Client: The target is a phenylacetic acid degradation-like protein from Gammaproteobacteria: MTLFHHSNHLYTVHAIAMCNMAELAGGMMADVSIPVNSHWIPVGMTVEYLKKAKIDLTARAQGENIDWNTEGDKLLPVEVKDTEGNVVFKAEITMNVRIT

The starting nanobody, numbered sequentially rather than by an antibody scheme, is: QVQLVESGGRLVQTGGSLRLSCAASGDLSSYRFVGWFRQAPGKEREFVAAILNRYDNLYYADSVAGRFTISRDNAKNTVALQMNSLKPEDTAIYYCAAFPSGWFSGYRFYWGQGTQVTVSS

Predicted starting complex, target first:
Amino acid sequence: MTLFHHSNHLYTVHAIAMCNMAELAGGMMADVSIPVNSHWIPVGMTVEYLKKAKIDLTARAQGENIDWNTEGDKLLPVEVKDTEGNVVFKAEITMNVRIT
Amino acid sequence: QVQLVESGGRLVQTGGSLRLSCAASGDLSSYRFVGWFRQAPGKEREFVAAILNRYDNLYYADSVAGRFTISRDNAKNTVALQMNSLKPEDTAIYYCAAFPSGWFSGYRFYWGQGTQVTVSS
């Protein structure tokens, strides 16, 4: 899942924007991956702010190695990169999957 | 539960423009994200564009950045996607989606039924 963020904001808003990008990328990955009769809940997220963020950011959720078809917590990595390919932010989202 | 209805999909020629609209039964401003996804035949559903309602932050897929513009009309309770410089690769069913805000027992995106966009060469 790849997102392009086009808005520029003050430093505090940049940090929130990257967290929001990670949540959106992670939520989209979960929602399109889990079984039809199931739900996902974000349980937690750890984040690292690695470099000062620029306007044009891309978030990518890395769900390739996750078994979305079983219940339980999934550890979903998300990276945010600038246009030069530098990782400026990392997140690790714990997604709980429930099959109903 | 919100109901989402897309409209505006049709056949257009390469280089053309098209505006999609999404009407909602509930207040779209109460959702964390509202946006557009698309699915071409035989492909996975892919992200197109989204708005973070609280700050009006705009998000686009790399493949559409600079060509598509997402907007929201709070008075009409609609989300629109203006698509310019259309290419055959943009041919897909376009879905409106909303991500709820707040804590619920289990999350899912709310999805519309889709509207077909076909770009002829």

Consultant: All structures and effects on binding here are computed, not measured.

Client: What does Y107W, in the binder's CDR3, do?

Consultant: It gives a far poorer predicted binder, so the start remains the incumbent. Y107 hydrogen-bonds through its backbone to target W40 and lies against W40, I41 and P42. Tryptophan only grazes W40, perhaps because its larger ring fits badly there.

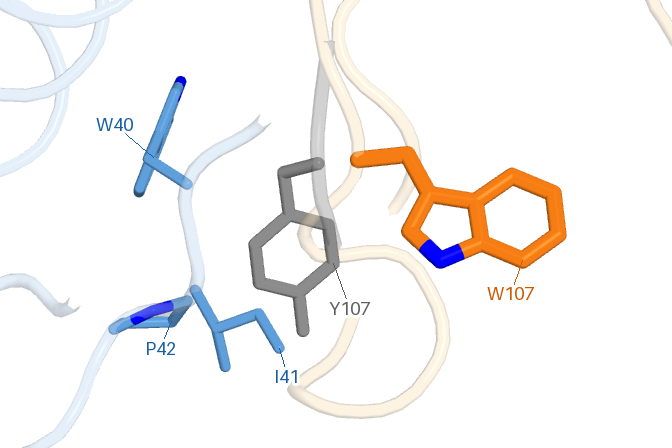
Y107W beside target W40, I41 and P42, with the old side chain gray, the new one orange and target residues blue. Only one of the repeated predictions is pictured each time, with dashes for its possible hydrogen bonds; some don't hold up in repeat predictions, and the text doesn't count them.

Client: And F99I, also in CDR3?

Consultant: That is a poorer predicted binder, and it is dropped. The phenylalanine rests against target W40, whereas isoleucine just brushes target L24. The shorter, branched side chain probably cannot replace that contact between aromatic rings.

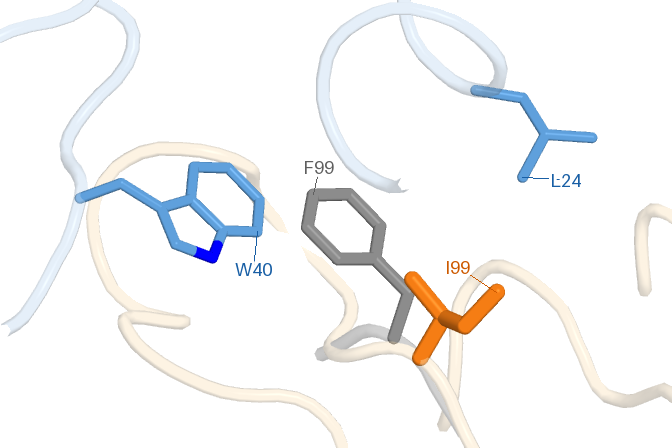
F99I with target L24 and W40.

Client: What about Y107E?

Consultant: This is a better predicted binder and becomes the incumbent. Like tryptophan, glutamate gives up the tyrosine's contacts and only skims target W40, so its own contacts don't explain the gain. Elsewhere, binder W103 settles against target L24 and W40, and binder L52 reaches L24, though binder R32 loses its hydrogen bond to target N20. A flexible, polar residue may let the loop repack.

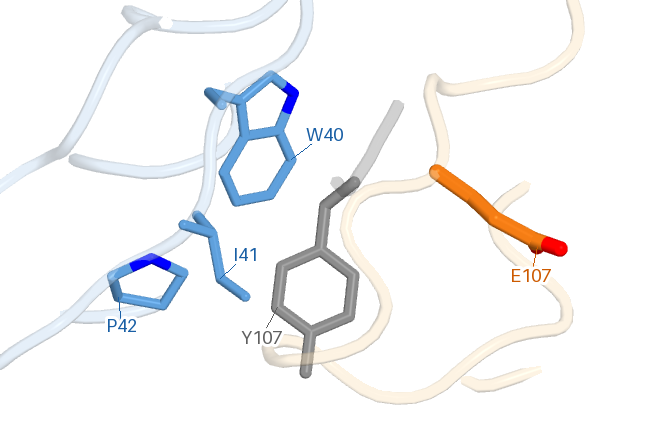
Y107E with target W40, I41 and P42.

Client: With E107 in place, how does the neighbouring mutation R108E fare?

Consultant: It is a far poorer predicted binder and is not kept. R108 forms a salt bridge with target D31 and hydrogen-bonds to the target backbone at D31, P35, V36 and S38. With glutamate, no reliable binding arrangement emerges. An acid cannot donate those bonds and would probably repel D31.

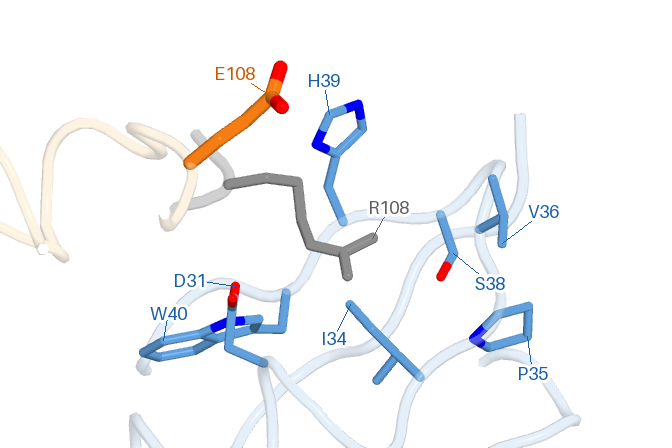
R108E with target D31, P35, V36 and S38.

Client: What happens when F33G in CDR1 and F109L in CDR3 come together?

Consultant: F33G/F109L is a better predicted binder and takes over as incumbent. Glycine gives up F33's contact with target L24. Leucine keeps the backbone hydrogen bond and packing with target D31, but loses target M28 and W40. Binder F99 trades W40 for M28, binder W103 gains target G27 and M28, and binder W111 loses its hydrogen bond to D31. Removing the rings may make room for W103, but neither mutation can be credited alone.

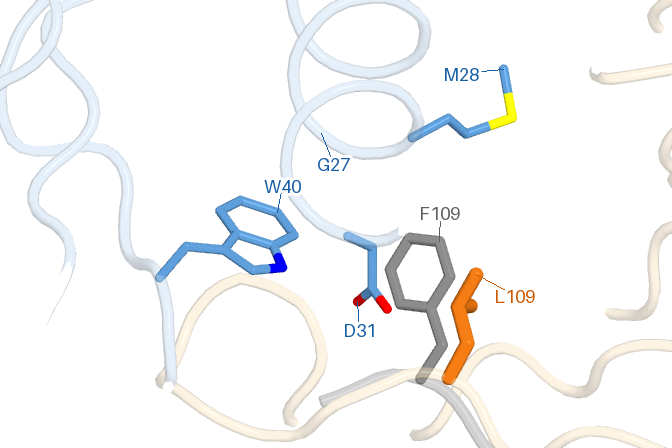
F109L with target G27, M28, D31 and W40.

Client: From there, what does D56T/G106A do, across CDR2 and CDR3?

Consultant: The result is a far poorer predicted binder, and the incumbent stands. Binder D56 has no lasting contact, and threonine only brushes target I55. G106's backbone hydrogen bond to target H39 disappears with alanine. The binder shifts, and its Y60 and A65 lose target F4. The loop may need glycine's backbone freedom, though this step doesn't isolate it.

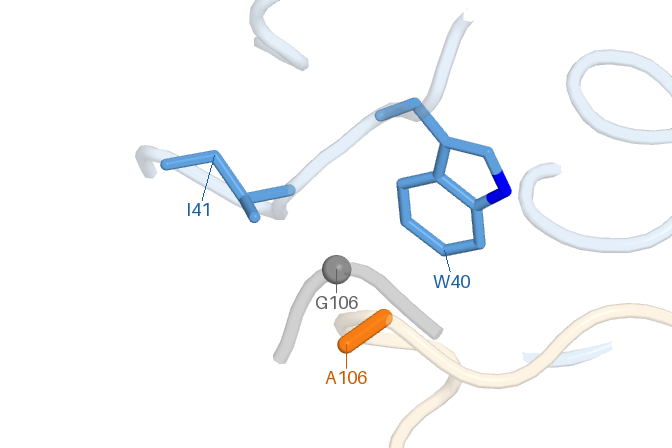
G106A with target W40 and I41.

Client: How about F104W/L109F in CDR3?

Consultant: It is about as good a predicted binder as the incumbent, which stays. F104 lies against target E23, W40 and P42, while tryptophan keeps only P42. The restored F109 regains target M28 and W40, but binder W103 loses M28 and its hydrogen bond to target D31. The gains and losses may cancel.

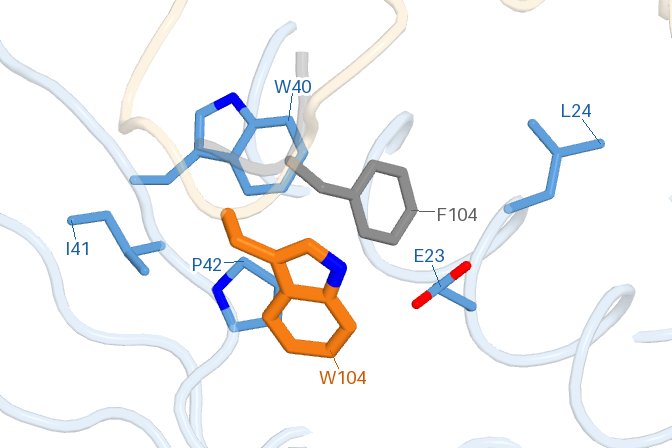
F104W with target E23, W40 and P42.

Client: And W103N/S105F, in the same loop?

Consultant: This pair makes a far poorer predicted binder and is discarded. W103 covers target L24, G27, M28 and W40 and hydrogen-bonds to D31, whereas asparagine scarcely reaches target E23. Binder position 105 makes only glancing contact with either side chain. Uncovering the hydrophobic patch is the likelier cause, though the mutations aren't separated.

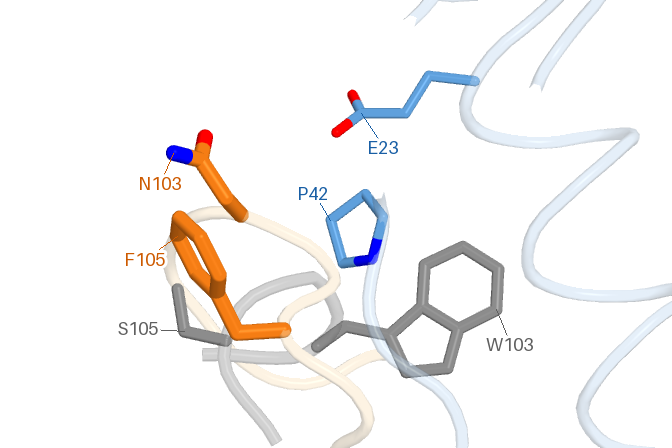
W103N/S105F with target E23 and P42, the old binder laid onto the new pose.

Client: What does a neutral residue do at 108, as in R108Q?

Consultant: It yields a far poorer predicted binder, so arginine stays. Glutamine merely grazes target H39, losing the salt bridge and the bonds to the target backbone. The binder shifts, and its L109 loses the hydrogen bond to target D31. Polarity without arginine's charge and reach appears insufficient.

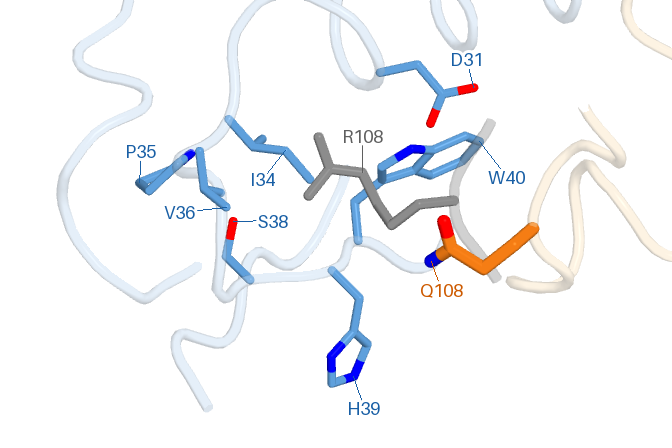
R108Q with target D31, P35, S38 and H39.

Client: What comes of G106E/R108Y?

Consultant: A far poorer predicted binder, which is set aside. The mutations replace the residues that bond to target H39 and to the D31 region, and the variant cannot be placed on the target with confidence. Losing arginine could be enough to explain this, so the glutamate's share is unknown.

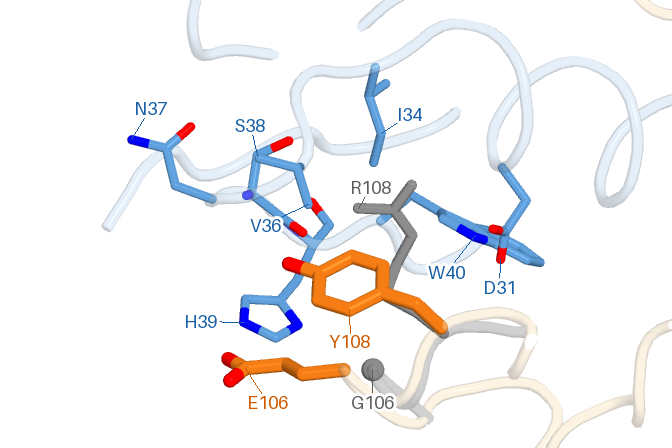
G106E/R108Y with target D31, S38 and H39, the variant laid onto the earlier design's pose.

Client: How does F104V do by itself?

Consultant: The variant is a far poorer predicted binder, and F104 is retained. Valine still meets target E23 but misses W40 and P42. Nearby, binder G106 and R108 lose their hydrogen bonds to target H39 and P35, respectively. The ring may both cover this surface and brace the loop.

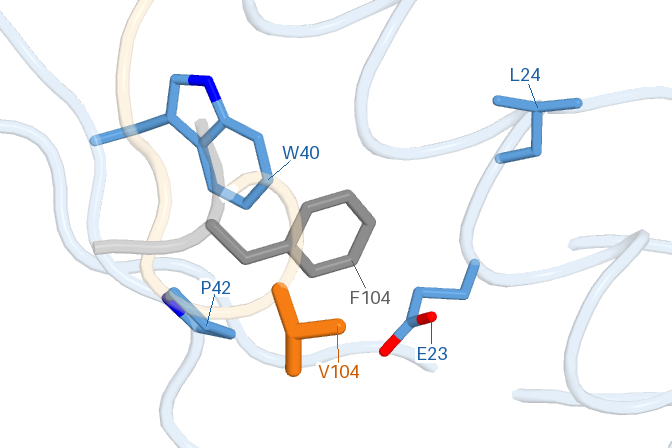
F104V with target E23, L24, W40 and P42.

Client: What about R108K/L109R, with both positions positively charged?

Consultant: It is a far poorer predicted binder and goes no further. Lysine only brushes target H39 and T100. R109 takes over part of R108's role, bonding to the backbone of target D31 and P35, but it makes no salt bridge and the binder docks differently. Positive charge alone seems no substitute for a well-placed arginine.

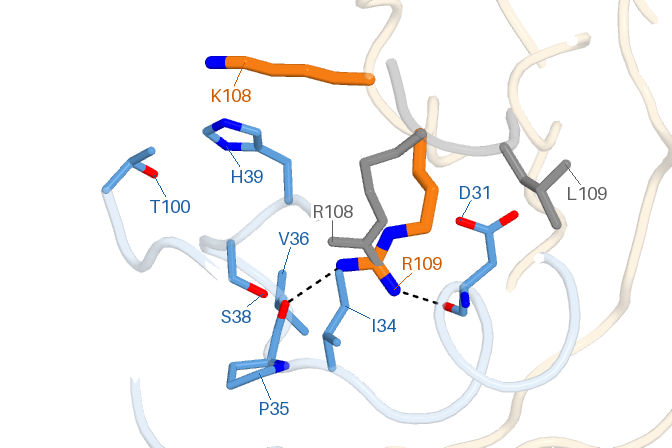
R108K/L109R with target D31, P35, H39 and T100.

Client: In CDR2, what does L52W/L58K do?

Consultant: This step produces a far poorer predicted binder, leaving the incumbent in place. Tryptophan sits against target L24, which L52 only skims, and lysine loses L58's faint contact with target H5. The binder moves, and its R108 loses the salt bridge and other contacts with target D31. That loss probably outweighs the added packing.

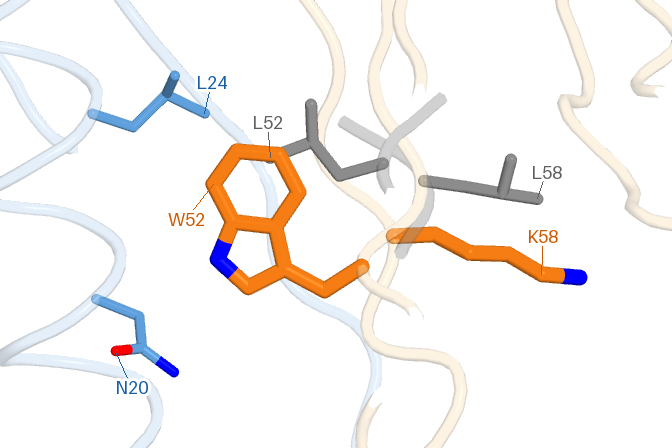
L52W/L58K with target N20 and L24.

Client: And R108F, back in CDR3?

Consultant: Phenylalanine makes it a far poorer predicted binder and is not adopted. No dependable model of the complex emerges. The ring has bulk, but it can neither pair with target D31 nor donate hydrogen bonds to the target backbone, which probably explains the drop.

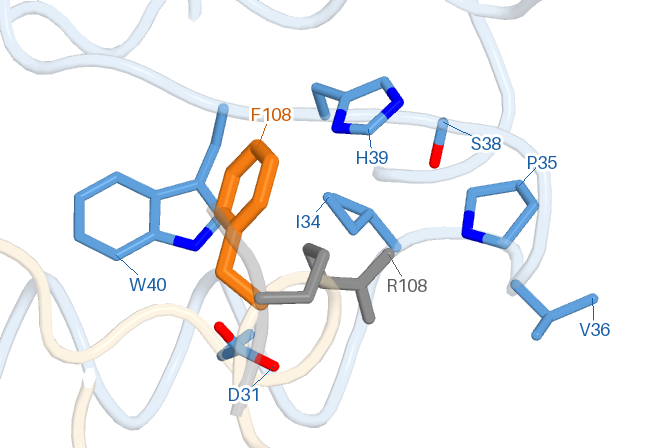
R108F with target D31, I34, P35 and S38, the variant laid onto the earlier design's pose.

Client: How does Y59N/L109M, in CDR2 and CDR3, compare?

Consultant: It is a far poorer predicted binder than the incumbent, and neither mutation is kept. Y59 nestles against target L3, H5 and L24, while asparagine makes no stable contact. Methionine keeps the contacts with target D31 and adds M28. The pose shifts, however, and binder F47 and Y60 lose contacts with the target's N-terminal strand. Losing the tyrosine is the likelier cause, but it isn't tested alone.

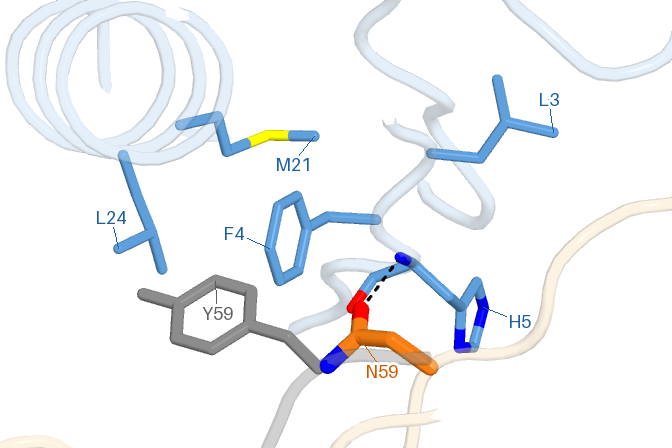
Y59N with target L3, F4, H5, M21 and L24.

Client: What about L52F/S105G, in those same loops?

Consultant: Together they give a far poorer predicted binder and are dropped. Phenylalanine makes fuller contact than L52, meeting target N20 and L24, while glycine loses S105's light touch on target I41. The binder shifts, and its W103 comes off target W40. Bulk at 52 may displace the binder, or glycine may loosen CDR3.

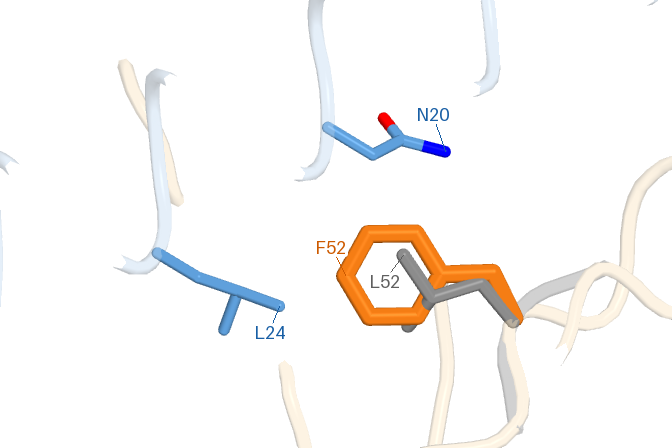
L52F with target N20 and L24, the old binder laid onto the new pose.

Client: And F104K?

Consultant: With lysine the design is a far poorer predicted binder, so the incumbent holds. The ring's packing on target E23, W40 and P42 shrinks to a graze of P42, and no salt bridge from lysine to E23 replaces it. Binder W103 and G106 also lose their hydrogen bonds to the target. As with valine, the missing aromatic surface seems to matter.

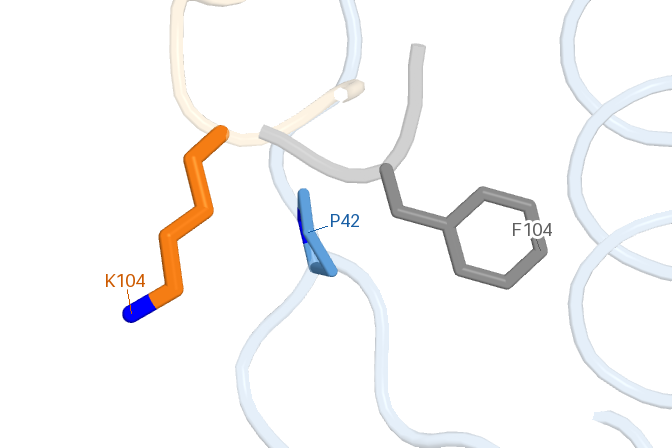
F104K with target P42, the old binder laid onto the new pose.

Client: Which design is best overall?

Consultant: The one carrying F33G/Y107E/F109L, a far better predicted binder than the start, with a confidently modelled interface: QVQLVESGGRLVQTGGSLRLSCAASGDLSSYRGVGWFRQAPGKEREFVAAILNRYDNLYYADSVAGRFTISRDNAKNTVALQMNSLKPEDTAIYYCAAFPSGWFSGERLYWGQGTQVTVSS

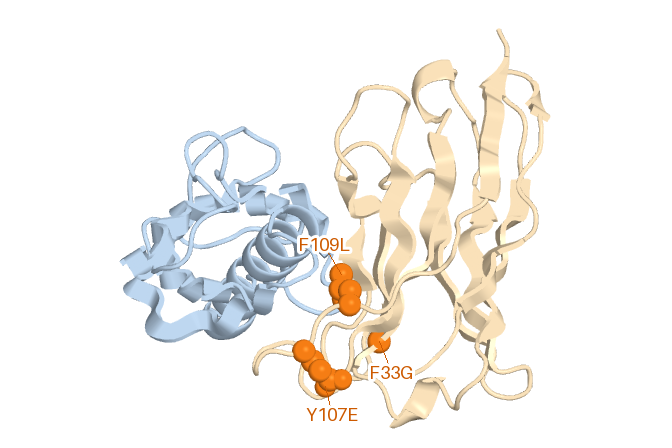
The whole final complex, with the target pale blue, the binder pale orange and the side chains that differ from the start as orange spheres.

Client: What does this target want from a binder?

Consultant: The predictions favor arginine at binder position 108, pairing with target D31 and bonding to the nearby backbone. They also favor aromatic side chains in CDR3: W103 over the target's L24, G27 and M28 helix face, F104 against target W40 and P42, and F99 beside target M28. Binder Y59, with framework F47 and the Y60 backbone, holds the target's N-terminal strand, while binder G106 bonds to target H39. The support for W103, G106 and Y59 comes from contacts and paired mutations only.

More bulk is not always favored. The predictions prefer glutamate to tyrosine or tryptophan at binder 107, and glycine at 33 together with leucine at 109 to the original phenylalanines. They argue against replacing R108, against valine or lysine at 104 and, less certainly, against large rings at 52, which gain local contact in designs that lose it elsewhere.